# Side-chain replacements in a minibinder against VIP36

The target is the L-type lectin-like domain of mouse vesicular integral-membrane protein VIP36.

Target sequence: EHLKREHSLIKPYQGVGSSSMPLWDFQGSTMLTSQYVRLTPDERSKEGSIWNHQPCFLKDWEMHVHFKVHGTGKKNLHGDGIALWYTRDRLVPGPVFGSKDNFHGLAIFLDTYPNDETTERVFPYISVMVNNGSLSYDHSKDGRWSELAGCTADFRNRDHDTFLAVRYSRGRLTVMTDLEDKNEWKNCIDITGVRLPTGYYFGASAGTGDLSDNHDIISIKLFQL

Starting binder: MEQLLRRILILSQKAHLRSRKLIKQANEDGVISEEEKEDLQDIVDDINEAVEKIAFAELRKLQ

Here is the predicted structure of the unmutated complex.
Amino acid sequence: EHLKREHSLIKPYQGVGSSSMPLWDFQGSTMLTSQYVRLTPDERSKEGSIWNHQPCFLKDWEMHVHFKVHGTGKKNLHGDGIALWYTRDRLVPGPVFGSKDNFHGLAIFLDTYPNDETTERVFPYISVMVNNGSLSYDHSKDGRWSELAGCTADFRNRDHDTFLAVRYSRGRLTVMTDLEDKNEWKNCIDITGVRLPTGYYFGASAGTGDLSDNHDIISIKLFQL
Amino acid sequence: MEQLLRRILILSQKAHLRSRKLIKQANEDGVISEEEKEDLQDIVDDINEAVEKIAFAELRKLQ
Repeated sequence: EHLKREHSLIKPYQGVGSSSMPLWDFQGSTMLTSQYVRLTPDERSKEGSIWNHQPCFLKDWEMHVHFKVHGTGKKNLHGDGIALWYTRDRLVPGPVFGSKDNFHGLAIFLDTYPNDETTERVFPYISVMVNNGSLSYDHSKDGRWSELAGCTADFRNRDHDTFLAVRYSRGRLTVMTDLEDKNEWKNCIDITGVRLPTGYYFGASAGTGDLSDNHDIISIKLFQL
Repeated sequence: MEQLLRRILILSQKAHLRSRKLIKQANEDGVISEEEKEDLQDIVDDINEAVEKIAFAELRKLQ
């Protein structure tokens, strides 16, 4: 494994107080502090994103994300979650966790609250969507019809650090979590037959509606396998 | 036990979502005041939060 700094977001951040970092652009409600990148504050109707400048030409990679989804107020009950992206387009805001619909590439959704009254999923829920531009994400059904795989993951309001790992190698996509302060990966999703082009961009986004949370990215570490 | 805990979570989250939608509609229809809407939302929010805290704590013990 070899860290690729050109695809990573690591403290100390450069560019605090500007509208972008040297390797990452951000937009919307995204706020850079010395300790975290806040994609949205815990306020209604916000959206924000951060996107890598450089397209990724690695065939096999593993991404580690240190994130935090948290809120304190009863009046601001939690939603909607974070999306992690590996997509052809970047910096296009929209309705899918703060980013565009009908995307080309991979999305990992860290979804905190159901919108579908008929759901059999337990939230918080992590899911994967792979798209060639032809699929729409249906937020009212929590992406049920476009989901390739998913798992229940209690990642919200934890008293310790929470981490996600996404590994793509030889058509196999693996998502693992470290949510229990044990410094070990727990399997969430493990599927094959996933074809992703090289030359797409990594990003992260979040959105809020009537429900809100703080959606923070502390680090993104991208490794060549 | 794990199936029961998962079922309780599903039921609580569904009831919470449904209740919030009905409360919002009643406020928009003028049947309840803004204060009544907020009070009812607090009640249903507190119930679901309690169920989630208990159920996830018990699920973690089973891992």

All structures and binding outcomes here are computed predictions, not measurements.

1. Only mutants that improve on the parent, the best design so far, are kept. Does K14Y qualify? Result: It doesn't; predicted binding is flat. In binder helix 1, Lys14 forms a salt bridge with target Glu120 and a hydrogen bond to the Thr119 backbone. Tyrosine loses both and touches only Glu117, but new packing by binder Leu17 and Arg20 may compensate.

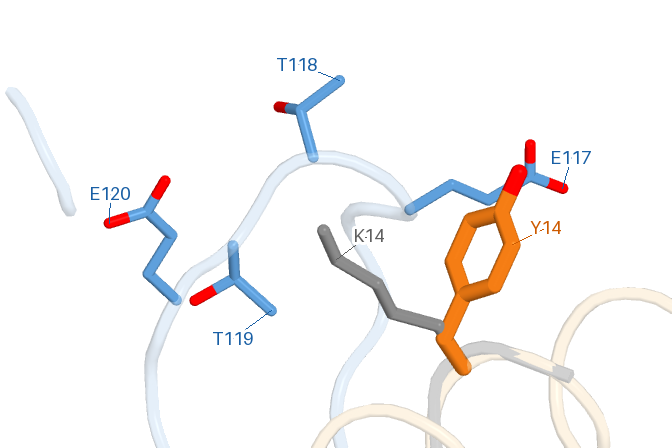
K14Y with target residues Glu117 to Glu120, showing the old side chain in gray, the new in orange and the target in blue. Dashes in these pictures mark polar contacts in a single prediction; the text follows the consensus of the predictions, so the two can differ.

2. Does L17R/E36Q/N48F represent an improvement? Result: No; modelled binding is neither better nor worse. Leu17, in binder helix 1, lies against target Asn115, Asp116 and Glu117. Arginine adds hydrogen bonds to the target backbone and a salt bridge with Glu117, without net benefit in this combination. Binder positions 36 and 48, in helix 2, make no lasting contact before or after.

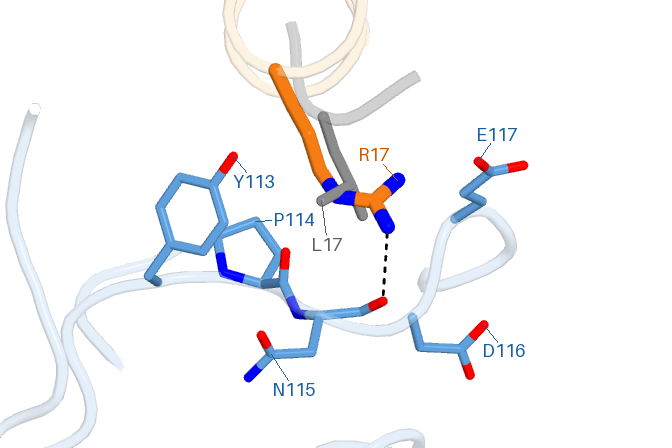
L17R beside target residues Tyr113 to Glu117.

3. With L17I/Q41E/D46E, is binding tightened or loosened? Result: Seemingly neither, by prediction. Binder Ile17 shifts its packing to target Tyr113 and Pro114. In binder helix 2, Glu46 gains a salt bridge with target Lys74, while position 41 stays unengaged. Gains and costs could be masking one another, and the parent stands.

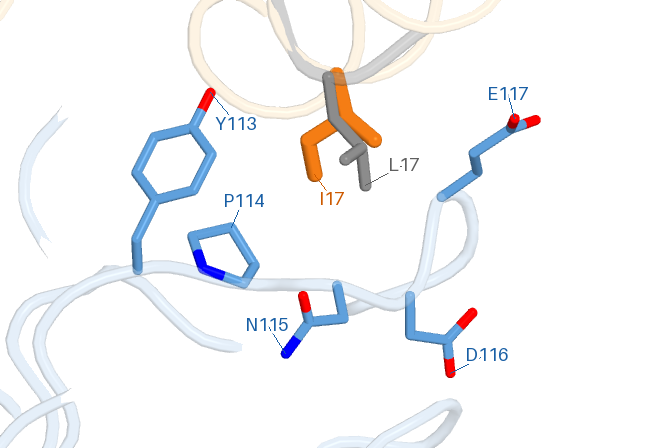
L17I beside target residues Tyr113 to Glu117.

4. Is F56K bad news for binding? Result: Yes, predicted binding suffers. Phe56, in binder helix 2, rests on target Val122, Pro124, Thr152 and Asp154. With lysine the binder cannot be placed reliably, suggesting that a flexible, charged chain is a poor substitute for a ring on this partly nonpolar patch.

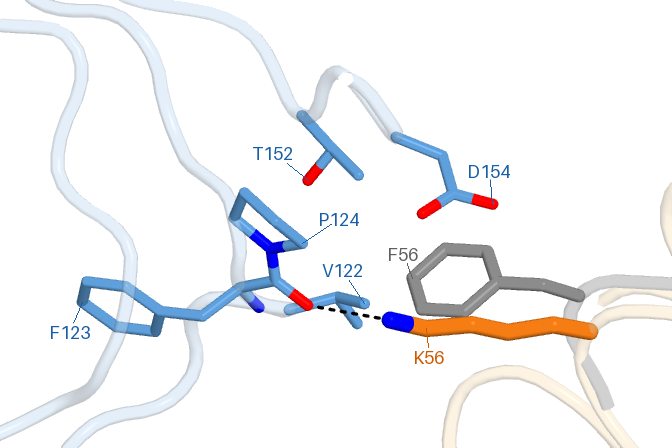
F56K with target Val122, Phe123, Pro124, Thr152 and Asp154.

5. Evaluate R6W: better binder, worse binder, or equivalent? Result: A far worse binder in the model. Arg6, in binder helix 1, lies against target Val122 and donates a hydrogen bond to the Glu120 backbone. The mutant has no dependable binding position; a rigid, bulky ring probably fits badly where arginine can bend.

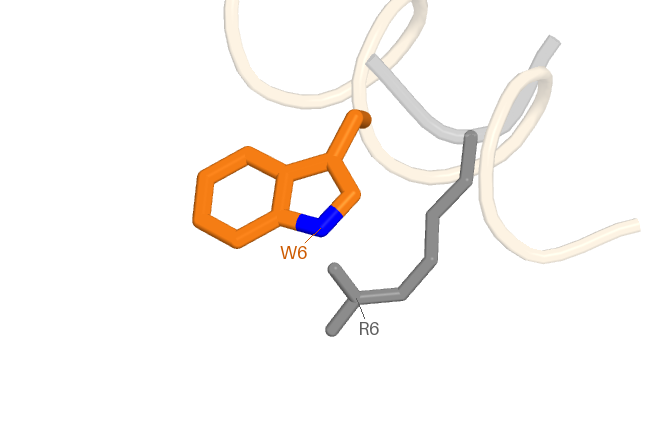
R6W, with the parent overlaid on the mutant's pose and no target residue near enough to draw.

6. Only gains in binding earn a place. Does R6I/K14R/F56I qualify? Result: It doesn't; predicted binding falls sharply. The replacements alter the binder's contact points with target Glu120, Val122 and Pro124 together, and no clear arrangement of the complex emerges. The loss cannot be assigned to any one of them.

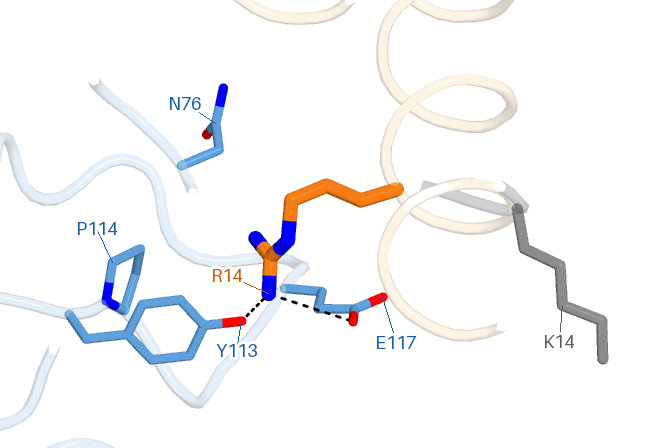
K14R, with the parent overlaid on the mutant's pose, near target Asn76, Tyr113, Pro114 and Glu117.

7. Does I10V represent an improvement? Result: Yes, a predicted improvement. Ile10, in binder helix 1, touches target Glu120 and Val122. Valine keeps only Glu120, while binder Leu17 gains target Pro114. Trimming one carbon may let the helix settle better against this loop. I10V is carried forward.

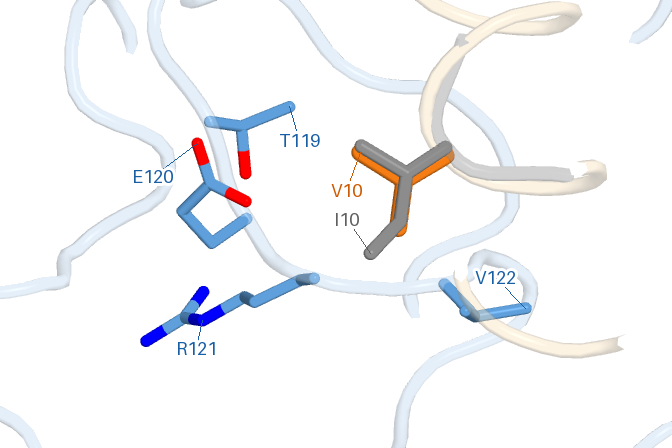
I10V with target Thr119, Glu120, Arg121 and Val122.

8. With Q13T, is binding tightened or loosened? Result: Loosened, by the look of the model. Gln13, in binder helix 1, lies against target Phe123 and hydrogen-bonds to its backbone. Threonine touches Pro114 instead and is probably too short to make that bond. Binder Phe56 also loses target Val122.

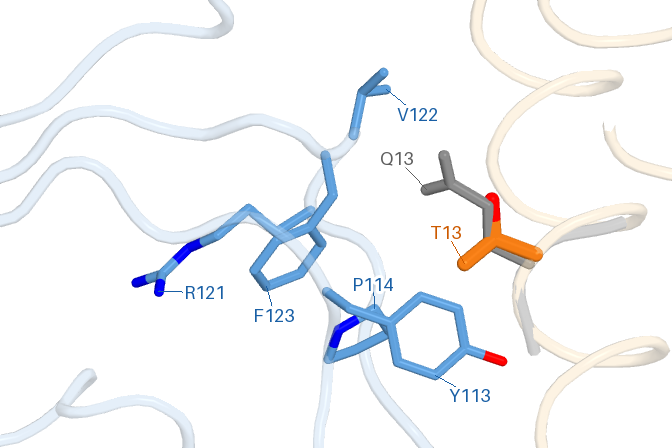
Q13T with target Tyr113, Pro114 and Arg121 to Phe123.

9. Is D42A/D45N/N48Y bad news for binding? Result: No, modest good news: predicted binding rises slightly. In binder helix 2, Asn45 retains contact with target Leu77 and adds a hydrogen bond to the Lys74 backbone. Binder Tyr48 reaches target Leu77, His78 and Tyr113, where asparagine made no lasting contact. Position 42 remains unengaged. Either the amide or the ring could explain the gain, and all three replacements join the parent.

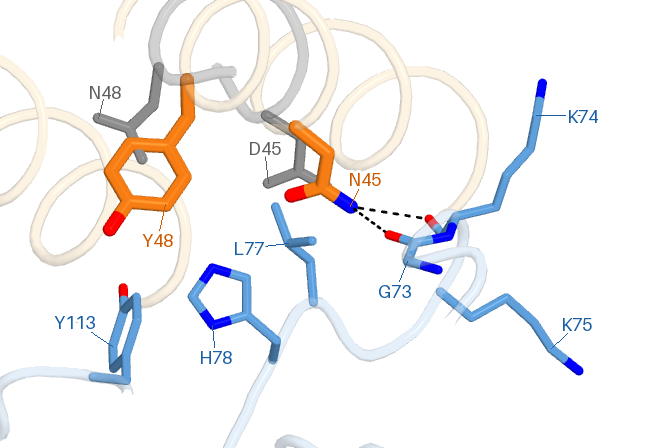
D45N and N48Y with target Gly73 to Lys75, Leu77, His78 and Tyr113.

10. Evaluate V10I/N45D/Y48L: better, worse, or equivalent? Result: A far worse binder, as computed. The mutant undoes I10V, removes the amide bonded to target Lys74 and takes the ring away from Leu77, His78 and Tyr113. Its placement becomes uncertain. These losses do not fully explain that, since the starting binder docks without any of those features.

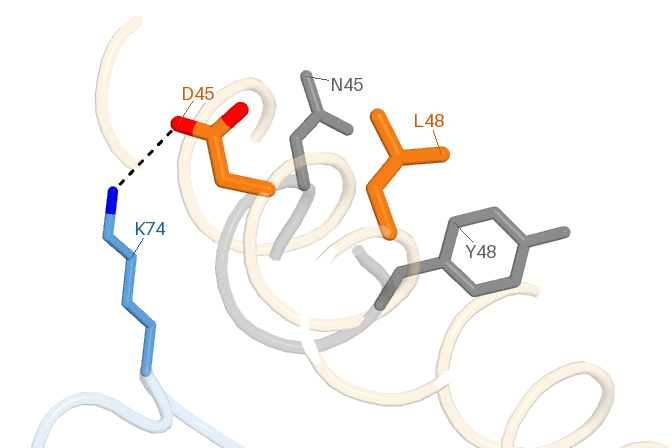
N45D and Y48L near target Lys74, with the parent overlaid on the mutant's pose.

11. A mutant must bind better to be kept. Does Q13F qualify? Result: It doesn't; modelled binding drops steeply. Binder Gln13 now hydrogen-bonds to the backbone of target Arg121 and Phe123. Phenylalanine cannot do so, and no reliable complex is found. Together with Q13T, this suggests a need for both reach and a polar tip.

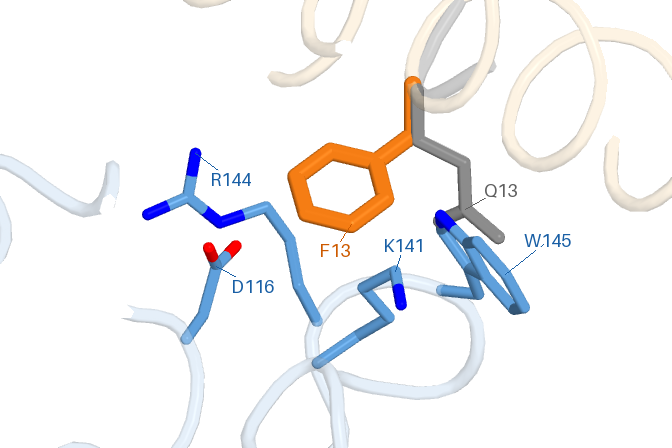
Q13F, with the parent overlaid on the mutant's pose, near target Asp116, Lys141, Arg144 and Trp145.

12. Does R6Y/R20V/E49W represent an improvement? Result: No, a large predicted regression. In binder helix 1, Tyr6 keeps contact with target Val122, but Val20 loses arginine's contact with target Leu211. In helix 2, Trp49 spreads from target Leu77 onto Thr72, Gly73 and Lys74. Binder Gln13 also loses its bond to target Arg121. The added packing apparently cannot offset the losses, though no single replacement is isolated.

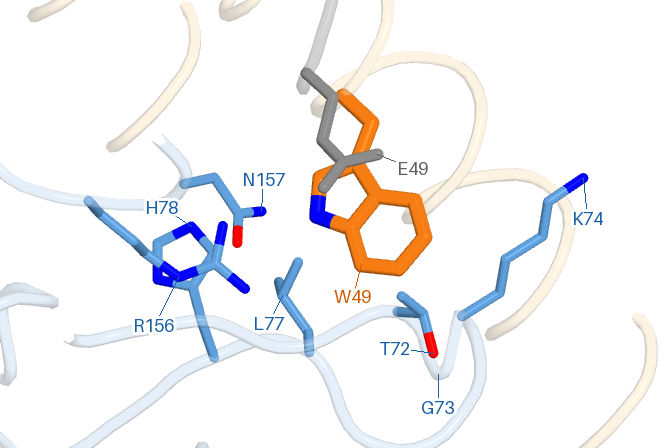
E49W with target Thr72 to Lys74, Leu77, His78, Arg156 and Asn157.

13. With L17I alone, is binding tightened or loosened? Result: Slightly tightened, going by the model. Binder Ile17 keeps packing against target Tyr113 and Glu117, trades Asn115 for Pro114 and loses a backbone hydrogen bond with Tyr113. Its branching may suit the proline ring. Mutant 3 showed no gain with this replacement, but had a different parent and other changes. L17I is carried forward.

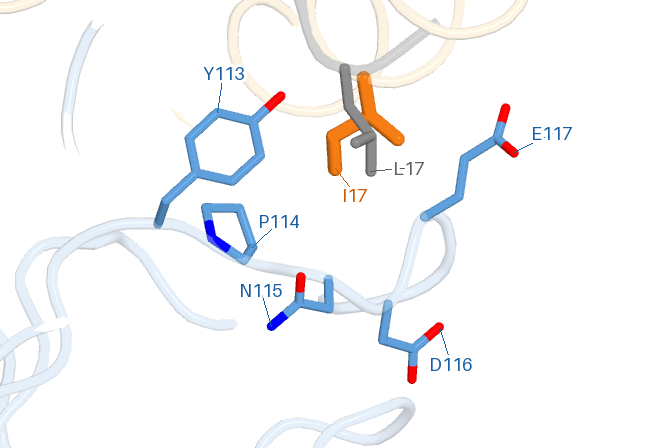
L17I with target Tyr113, Pro114, Asn115, Asp116 and Glu117.

14. Is E49T bad news for binding? Result: No, the prediction is neutral. Binder Glu49 touches target Leu77 and pairs with Arg156, whereas threonine only grazes Leu77 and His78. That salt bridge seems dispensable, or new hydrogen bonds from binder Lys14 to the target backbone make up for it. The parent keeps Glu49.

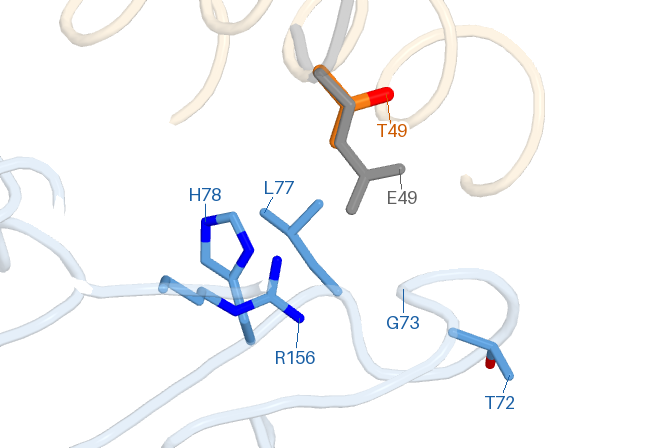
E49T with target Thr72, Gly73, Leu77, His78 and Arg156.

15. Evaluate R60A: better, worse, or equivalent? Result: A worse binder, by prediction. Arg60, near the end of binder helix 2, forms salt bridges with target Asp154 and Glu180, while alanine scarcely reaches Glu180. Those attractions seem to outweigh repulsion from nearby Arg158. Binder Arg20 and Lys24 also lose target Leu211 and Asp210, respectively.

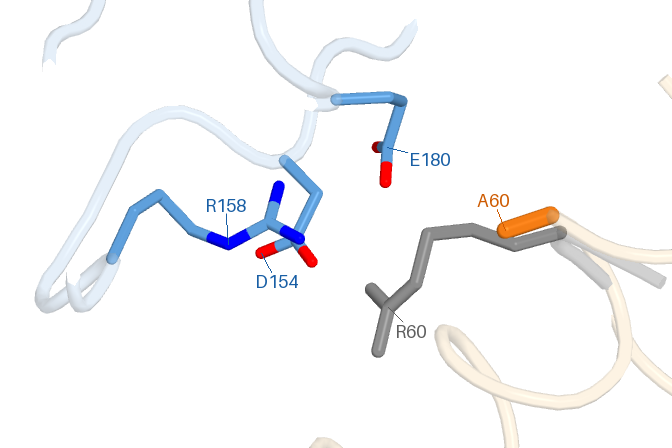
R60A with target Asp154, Arg158 and Glu180.

16. The requirement is still better binding. Does K14D qualify? Result: It doesn't; computed binding goes down. Binder Lys14 touches target Thr118 and pairs with Glu120. Aspartate loses both and puts a negative charge near Glu117, so this acidic loop probably repels it.

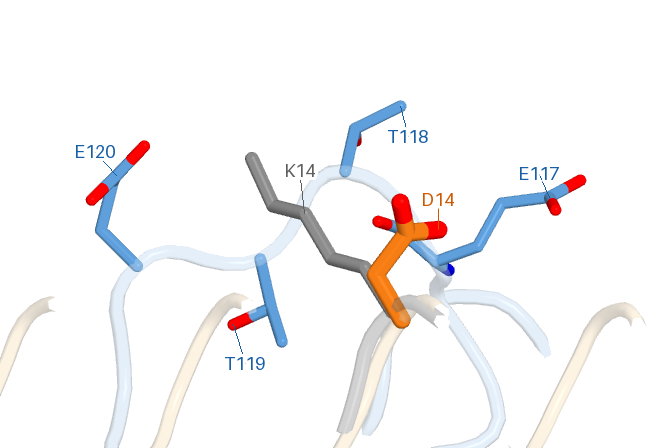
K14D with target Glu117, Thr118, Thr119 and Glu120.

17. Does K14R represent an improvement? Result: No, a predicted regression. Binder Arg14 keeps the salt bridge with target Glu120 and adds hydrogen bonds to the Thr118 and Thr119 backbone, although binder Arg20 loses target Leu211. The contacts do not clearly explain the decline.

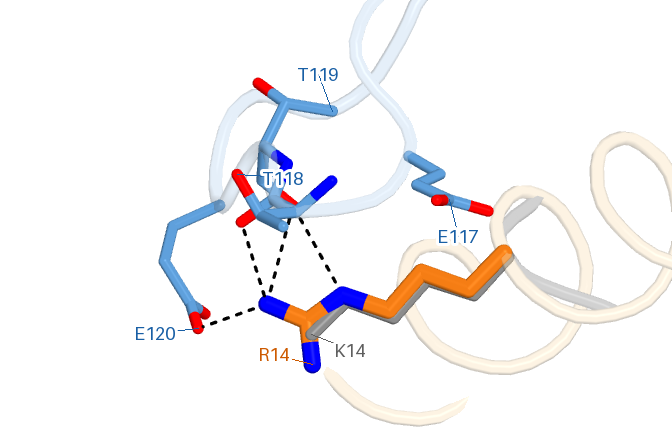
K14R with target Glu117, Thr118, Thr119 and Glu120.

18. With E28R, is binding tightened or loosened? Result: Slightly tightened, as modelled. Position 28, in binder helix 1, has no lasting target contact with either side chain. Elsewhere, binder Glu52 gains a hydrogen bond to target His78, and binder Glu49 loses its pairing with target Arg156. The benefit is presumably indirect, perhaps through overall charge. E28R is kept.

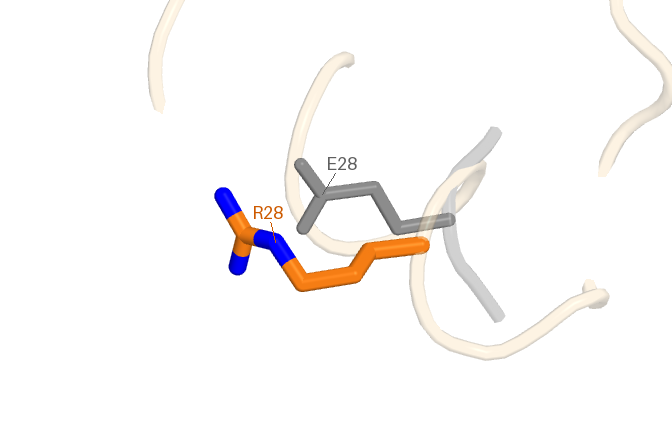
E28R, with no target residue near enough to draw.

The best design carries I10V/L17I/E28R/D42A/D45N/N48Y and is predicted to bind far better than the start, with a confidently modelled interface.

Final binder: MEQLLRRILVLSQKAHIRSRKLIKQANRDGVISEEEKEDLQAIVNDIYEAVEKIAFAELRKLQ

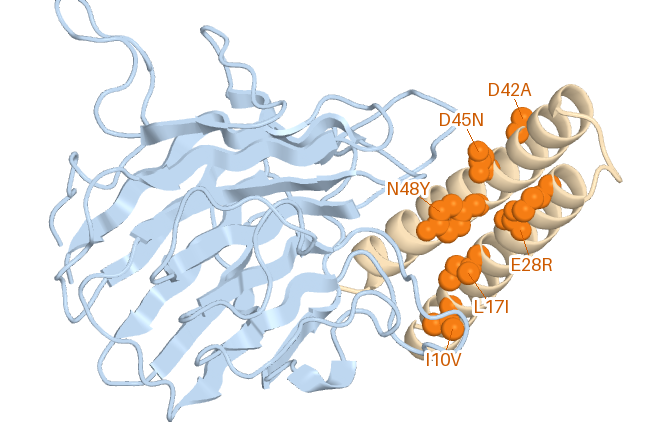
The final complex, with the target pale blue, the binder pale orange and side chains that differ from the start as orange spheres.

The predictions favor a binder whose first helix follows the target loop from Tyr113 to Pro124. That helix is best served by flexible Arg6, compact Val10, branched Ile17, the backbone-bonding amide of Gln13, and Lys14 opposite target Glu120, although tyrosine is tolerated at 14. Binder Arg20, Lys21 and Lys24 supply positive charge facing target Glu117 and Asp210. On the second helix, they favor aromatic Phe56 against target Pro124 and Arg60 between target Asp154 and Glu180. Binder Asn45 and Tyr48, introduced together with Ala42, offer an amide and a ring to the target's Lys74 to His78 loop.

The predictions discourage bulky rings at binder position 6, a short or aromatic residue at 13, aspartate or arginine at 14, lysine at 56 and truncation at 60. Extra contacts alone are no assurance of better predicted binding.